# Mutating a nanobody against the helical face of a DUF3227 protein

The surface covered by this nanobody was a mostly helical patch of aliphatic and aromatic side chains, with a few polar and charged groups among them. It belonged to a DUF3227 domain-containing protein from a Candidatus Bathyarchaeota archaeon.

Target sequence: MNAKNRAEIEARSQLEKEFNLILRRIINESFKNVSENFGSVIYYVLEQKYNIKEEEIPDYIAEFSRCLQMIFGKEAKMYIEKLITIKLYTKIRIKREHHQMEEKDFTERVEYAKHKYAQKKKI

Starting nanobody: EVQLAESGGGLVEPGGSLRLSCAASGRVFHTFMLGWGRQAPGKQRELVATIFNFGNAFYVDSVKGRFTISRDNAKNTVYLQMNSLKPEDTAVYYCNALMFNDDDGFSTSWGQGTQVTVSS

Predicted complex (target, then binder):
Amino acid sequence: MNAKNRAEIEARSQLEKEFNLILRRIINESFKNVSENFGSVIYYVLEQKYNIKEEEIPDYIAEFSRCLQMIFGKEAKMYIEKLITIKLYTKIRIKREHHQMEEKDFTERVEYAKHKYAQKKKI
Amino acid sequence: EVQLAESGGGLVEPGGSLRLSCAASGRVFHTFMLGWGRQAPGKQRELVATIFNFGNAFYVDSVKGRFTISRDNAKNTVYLQMNSLKPEDTAVYYCNALMFNDDDGFSTSWGQGTQVTVSS
């Protein structure tokens, strides 16, 4: 593997770390909008019952979404995921018409934001 | 809408025990979590313990190992067993519920509170 390929892999890895930190911050903010201590309780349940640590959520978005459905049912899960999506798209500066990705599942909406974030950083 | 009625508070010596009860009524099927918060004089209300519909429980560190939350789903009642009580546990204890509905999203309800005083 040449030096150029190694540099590109390292740049993508750093970009993913940056995006994952943004996503975690947005999830935290979304949970606080539900109630002050909601995040603490949900992270505990995710780790203890579903074996997902808070910092691992960006790596397990589909599992996170399934856990929310098992905890709250479809309607409440969709409400939380919509709140996360709106805040994430606003933070990444995705245009408002693209915020209407309600037909896509949550994992697809997060992957779209990750792709758009990489585009804005020209990778 | 959920109504919450607490009972079981009182005066107890350090090291003693109390059991708090909270009866939930009204739209209880919209409730995801039941729990207890407390507010000491001059302090902000803090979460103490929470229990999910499926029985999993959460405790703040200061009460872990001393307090036990449980629920009786048939009676829509949540209990807080408080053992090894300390003067710093003195507070008004409030029952709380987290609810969701499709139109308004998440909301919380709090009871009127029951006084717990730990003193010699």

Numbering runs sequentially along each chain and follows no antibody scheme. At the start, CDR1 rested on target V41 and F72, CDR2 covered target V41, I42, Y44, V45 and I71, and CDR3 reached from target V34 and F38 across to Y79 and I80. All structures and binding outcomes here were computed, and none was measured. Each variant was made by mutating the incumbent, the best nanobody up to that point.

## A57L/F58Y/L98I

Binder A57 grazed target Y44, F58 lay against target V41 and Y44, and L98 sat on target V34 and F38. Together the mutations were predicted to improve binding, and the variant became the incumbent. Y58 and I98 kept the same partners, L57 also brushed target V45, and binder F54 settled onto target F72 and G73. A subtly better fit seemed likely, though no single mutation could be credited.

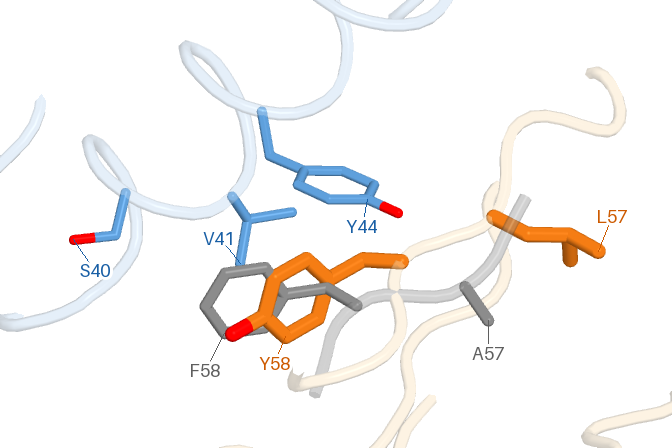
F58Y and A57L near target S40, V41 and Y44, with old side chains gray, new ones orange and target residues blue. Throughout, dashed lines are the polar contacts of just the one model drawn; the text follows the consensus of the predictions, so the two can differ.

## I98V/F100D/G105R

In CDR3, I98 contacted target V34 and F38, F100 covered target E75, A76 and Y79, and G105 skimmed Y79. This variant was a far poorer predicted binder. It had no reliable pose from which to read contacts, but exchanging a ring for a carboxylate beside target E75 could have both removed packing and added repulsion.

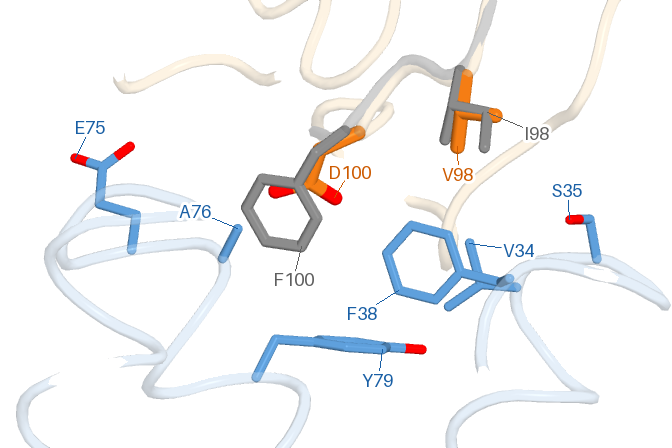
F100D and I98V laid onto the earlier pose, with target V34, F38, E75 and Y79.

## Y59E

Y59 of CDR2 made only glancing contact with target Y44. Predicted binding was essentially unchanged, so the incumbent stayed. Glutamate touched Y44 just as lightly, and binder D102 no longer sat near the like charge of target E75, to no evident benefit.

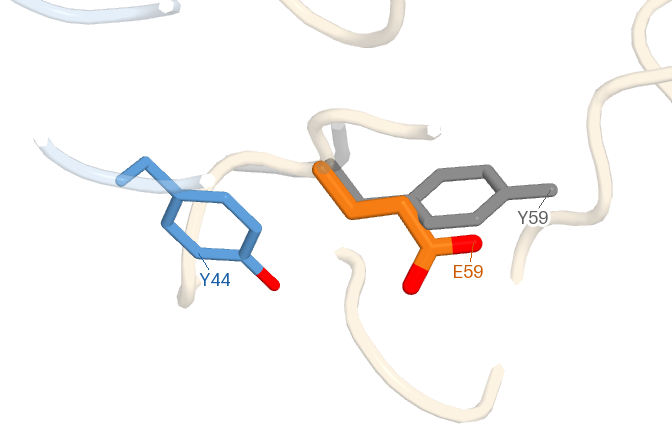
Y59E beside target Y44.

## N56G/F106L

N56 in CDR2 leaned on target V45 and hydrogen-bonded to K49, while F106 in CDR3 spanned target V34, A76, Y79 and I80. The pair was expected neither to help nor to hurt and was not kept. G56 let go of the target, and L106 met target V34, F72 and I80. New framework contacts, from Q44 and L47 to target E36 and N37, may have offset the losses.

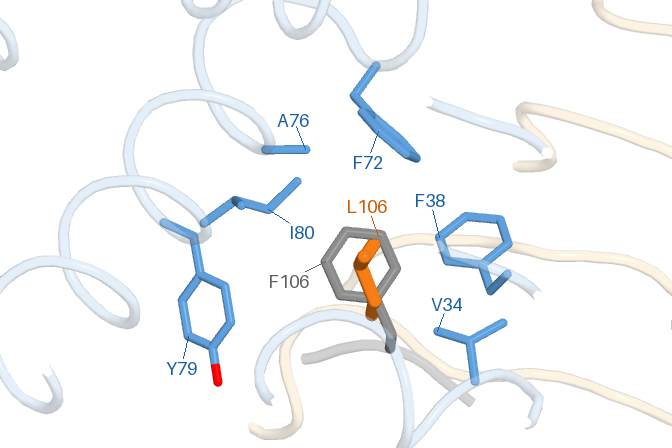
F106L among target V34, F72, A76, Y79 and I80.

## N56L/Y59E/F100A

Here N56 again held target V45 and K49, Y59 brushed target Y44, and F100 lay over target E75, A76 and Y79. The combination was computed to be strongly unfavorable. L56 contacted target Y44 and V45 without the hydrogen bond, and A100 reached only target F72. Since Y59E alone had been neutral, the cost probably came from the other mutations.

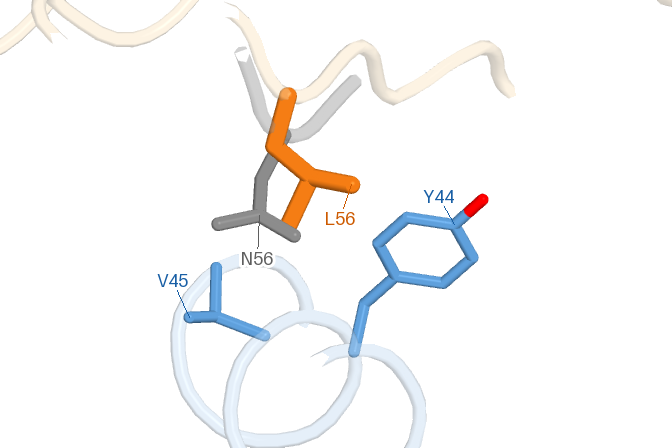
N56L near target Y44 and V45, with the old binder laid onto the new pose.

## N56D/L57I

The amide of N56 was hydrogen-bonded to target K49, and neighboring L57 lightly touched target Y44 and V45. Expected to be a stronger binder, this variant took over as incumbent. D56 retained target V45 and formed a salt bridge with K49, I57 stayed peripheral, and binder F52 gained target F38 and F72. Pairing a charge with the lysine, at almost no change in size, was the likeliest explanation, although it was not tested alone.

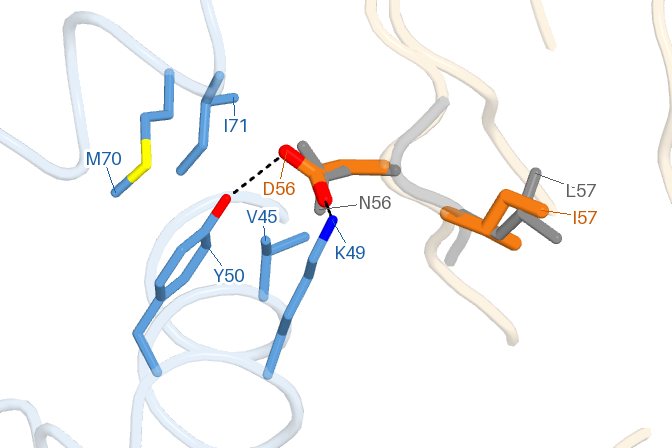
N56D and L57I with target V45, K49 and Y50.

## T50Y/Y58F/G105W

T50 in CDR2 and G105 barely reached target V41 and Y79, respectively, whereas Y58 rested on target V41 and Y44. These mutations were predicted to impair binding. F58 kept both partners, but neither Y50 nor W105 found a steady contact, and binder F106 lost target A76. The added bulk may have disturbed nearby packing.

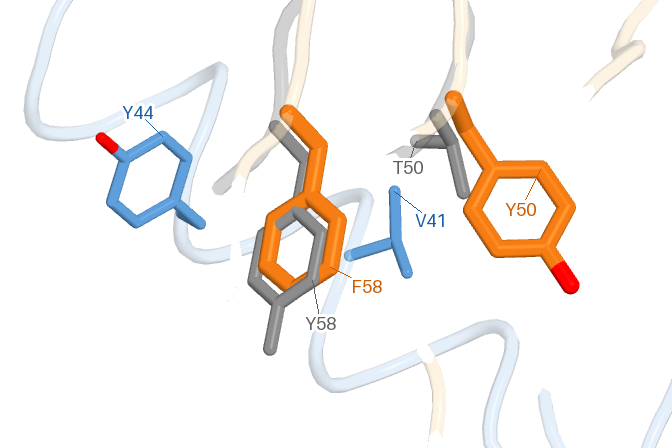
Y58F and T50Y beside target V41 and Y44.

## T50F/Y59W/F100I

Binder T50 and Y59 grazed target V41 and Y44, and F100 covered target E75, A76 and Y79. A much weaker binder was expected from this set. The pose shifted, with F50 pressing on target V41 and I100 retaining only A76. Extra bulk in CDR2 and a smaller side chain in CDR3 plausibly unseated the nanobody.

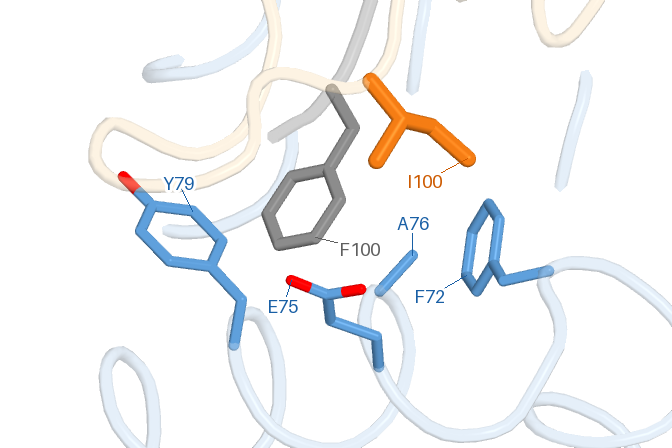
F100I with target F72, E75, A76 and Y79.

## F32V

F32 of CDR1 lay against the rings of target F38 and F72. Valine was computed to be favorable and was carried forward in the new incumbent. It kept only F72, and binder M33 also lost target F38, so the contacts did not explain the gain. Relief of crowding was one possibility.

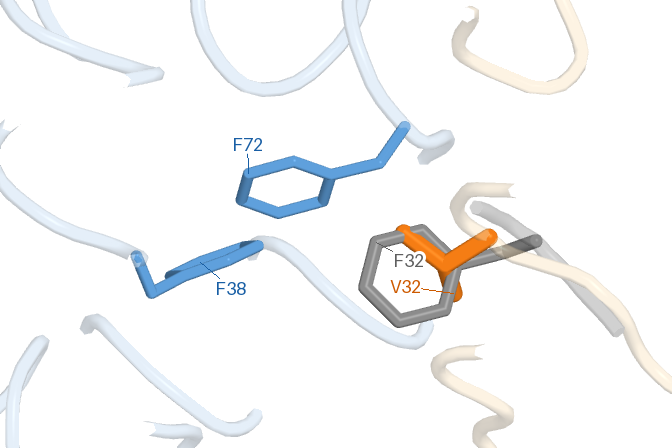
F32V next to target F38 and F72.

## N53R/I57L

In CDR2, N53 had no lasting partner and I57 skimmed target Y44 and V45. The variant was about as good a predicted binder as the incumbent, which was retained. R53 merely brushed target I71 and F72, and L57 behaved like isoleucine, suggesting that neither position contributed much.

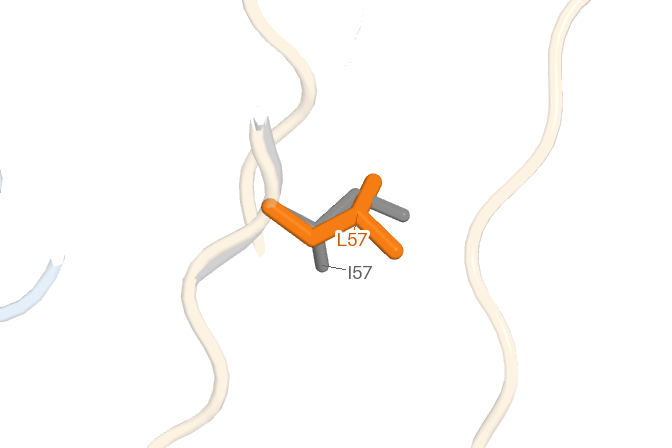
I57L, with no target residue near enough to draw.

## N53S/D56I/F100L

While N53 was free of steady contacts, D56 touched target V45, paired with K49 and now also hydrogen-bonded to Y50. Binder F100 sat on target E75, A76 and Y79. Replacing all three was expected to hurt badly. S53 grazed target I71 and F72, I56 traded the polar bonds for nonpolar contact, and L100 kept the ring's neighbors. The lost salt bridge and a poorer shape match at 100 could both have mattered.

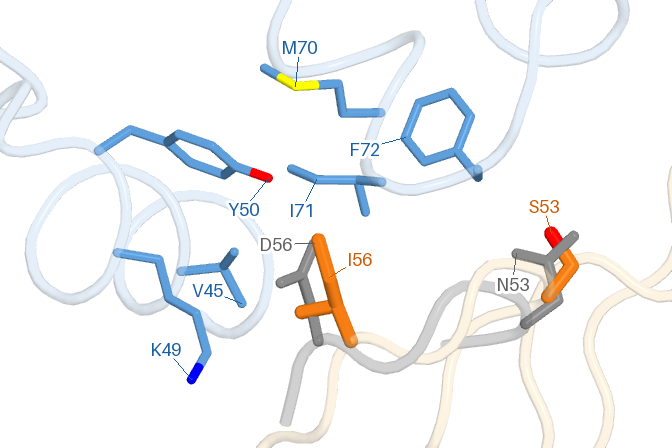
D56I and N53S near target V45, K49, Y50, I71 and F72.

## F54V

F54 in CDR2 lay over target F72 and the loop residue G73. This single mutation gave a poorer predicted binder. Valine contacted target I71 instead, and binder F52 lost target F38. Glycine leaves its backbone open to close packing, and valine was probably too short to take advantage of it.

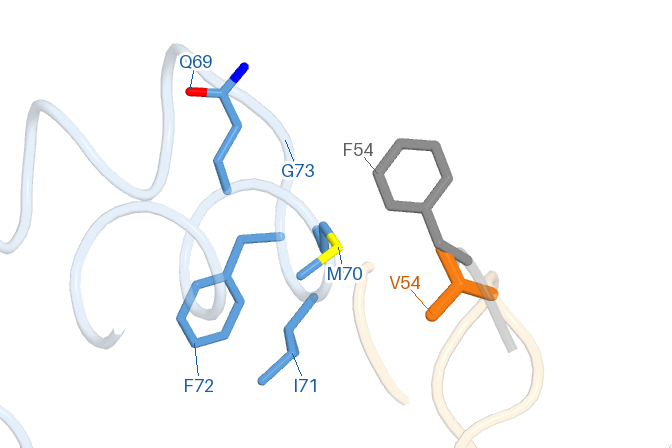
F54V along the target segment from Q69 to G73.

## F54I/F100I

The ring of F54 covered target F72 and G73, and that of F100 covered target E75, A76 and Y79. Isoleucine at both sites was predicted to impair binding severely. Each kept its partners, although binder D56 slipped off target V45, so the contacts explained little. A branched side chain may have reached the same residues without matching a ring's broad surface.

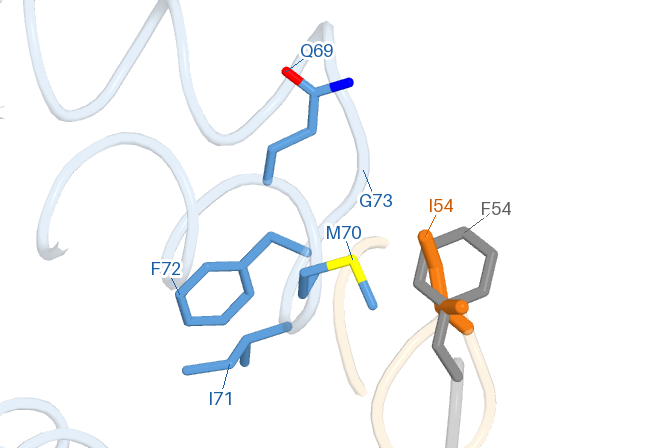
F54I beside target I71, F72 and G73.

## D56Y/I57L/Y58V

D56 engaged target V45, K49 and Y50, I57 brushed target Y44 and V45, and Y58 leaned on target V41 and Y44. The changes were computed to be highly unfavorable. Y56 stayed against V45 and K49 without a salt bridge, L57 lost touch, and V58 no longer reached V41. CDR2 had probably given up both charge pairing and useful packing.

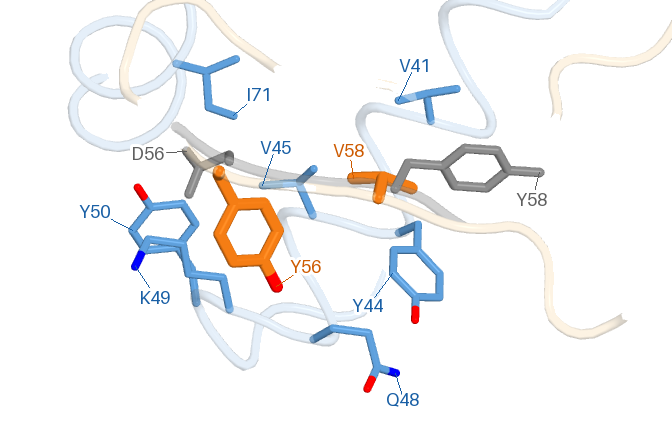
D56Y and Y58V with target V41, Y44, V45, K49 and Y50.

## F29S

F29 in CDR1 made no steady contact with the target. Serine left predicted binding about where it was and was not adopted. It found no partner either, as would suit a position outside the interface.

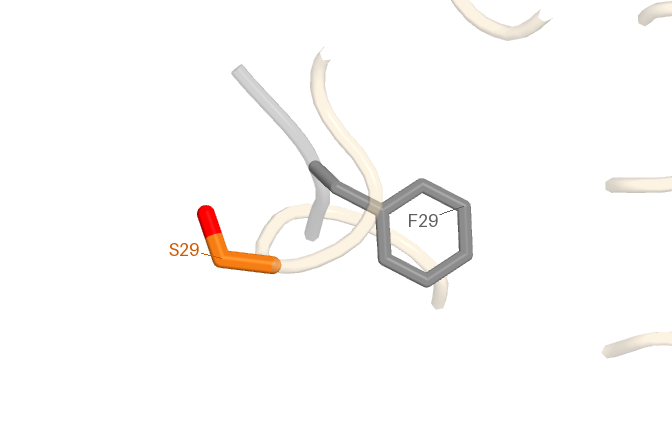
F29S, with no target residue within drawing range.

## F52L/Y59Q/F100E

F52 of CDR2 nestled among target F38, V41, I42, I71 and F72. Binder Y59 skimmed target Y44, and F100 rested on target E75, A76 and Y79. The variant was expected to be a far weaker binder. L52 held only V41 and F72, Q59 remained marginal, and E100 hardly touched E75 and A76. An underfilled hydrophobic center and an acid facing target E75 were both plausible causes.

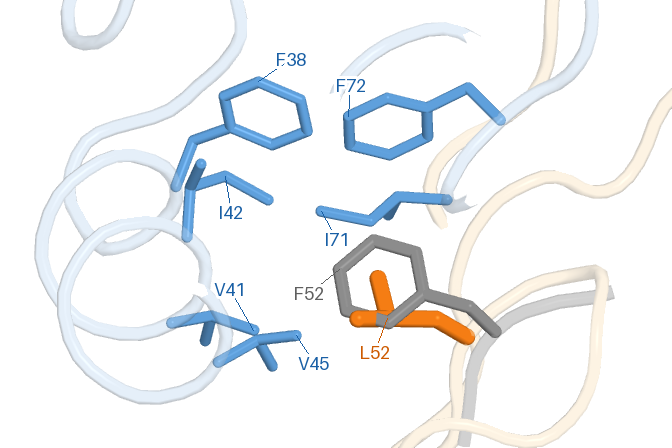
F52L among target F38, V41, I42, I71 and F72.

## V28T/I57L

V28 in CDR1 had no stable contact, and I57 just reached target Y44 and V45. The pair was computed to be neutral, leaving the incumbent in place. Contacts were unchanged, and this tolerance of leucine at 57 suggested that aspartate had supplied the earlier gain from N56D/L57I.

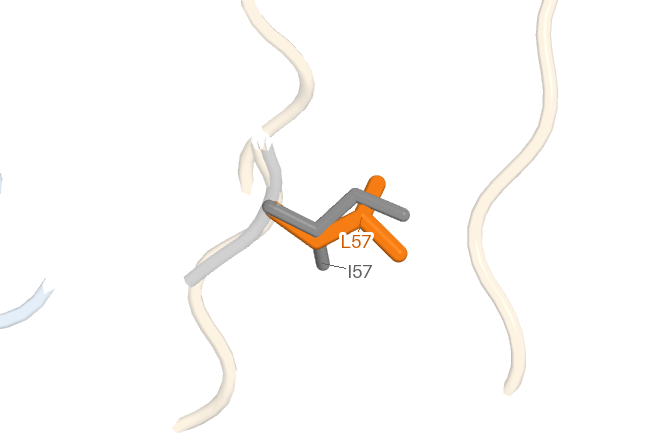
I57L, without any target residue close enough to show.

## T50F/Y59V/G105L

Binder T50, Y59 and G105 made slight contact with target V41, Y44 and Y79, respectively. Mutating them together was predicted to impair binding greatly. V59 still grazed Y44, while F50 and L105 found no steady partners. Framework K64 lost its packing against target Y44, and binder T108 lost its hydrogen bond to the backbone of target V34, so larger side chains may have acted indirectly by displacing other contacts.

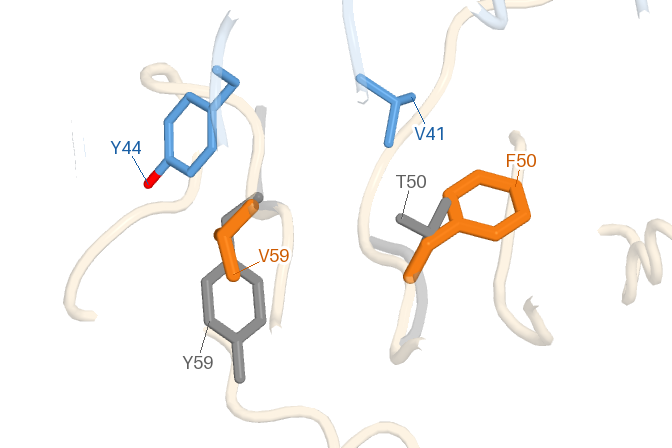
Y59V and T50F near target V41 and Y44.

## The design carrying F32V/N56D/A57I/F58Y/L98I

The best design overall was the incumbent established by F32V. It was a far better predicted binder than the starting nanobody, and its interface was modelled with confidence.

Final nanobody: EVQLAESGGGLVEPGGSLRLSCAASGRVFHTVMLGWGRQAPGKQRELVATIFNFGDIYYVDSVKGRFTISRDNAKNTVYLQMNSLKPEDTAVYYCNAIMFNDDDGFSTSWGQGTQVTVSS

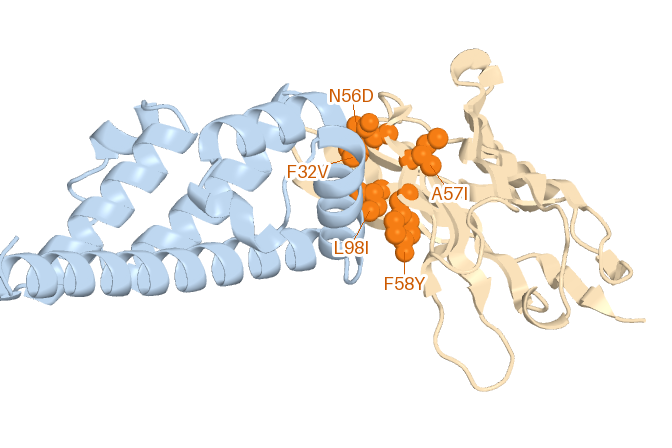
The final complex, with the target pale blue, the binder pale orange and side chains that differ from the start as orange spheres.

## What the predictions favored

The predictions favored aromatic side chains across the target's hydrophobic face: binder F52 amid target F38, V41, I42, I71 and F72, binder F54 over target F72 and G73, binder Y58 on target V41 and Y44, and binder F100 along target E75, A76 and Y79. Of these, only F54 was tested alone. Every replacement of F100 came with a large predicted loss, always alongside other mutations.

Hydrophobic I98 and F106 covered the region around target V34, though leucine at 106 was tolerated in one pairing. At binder position 32, the smaller valine was preferred to phenylalanine. The favored polar feature was binder D56, paired with target K49 and hydrogen-bonded to Y50.

The changes to avoid, by these predictions, were shrinking the rings at binder positions 52, 54, 58 and 100, placing an acid at 100, putting a large hydrophobic residue at 56, and adding bulk at 50 or 105, with most of that evidence coming from combined mutations. Binder positions 28, 29, 53, 57 and 59 had little or no contact with the target and appeared to offer little to gain.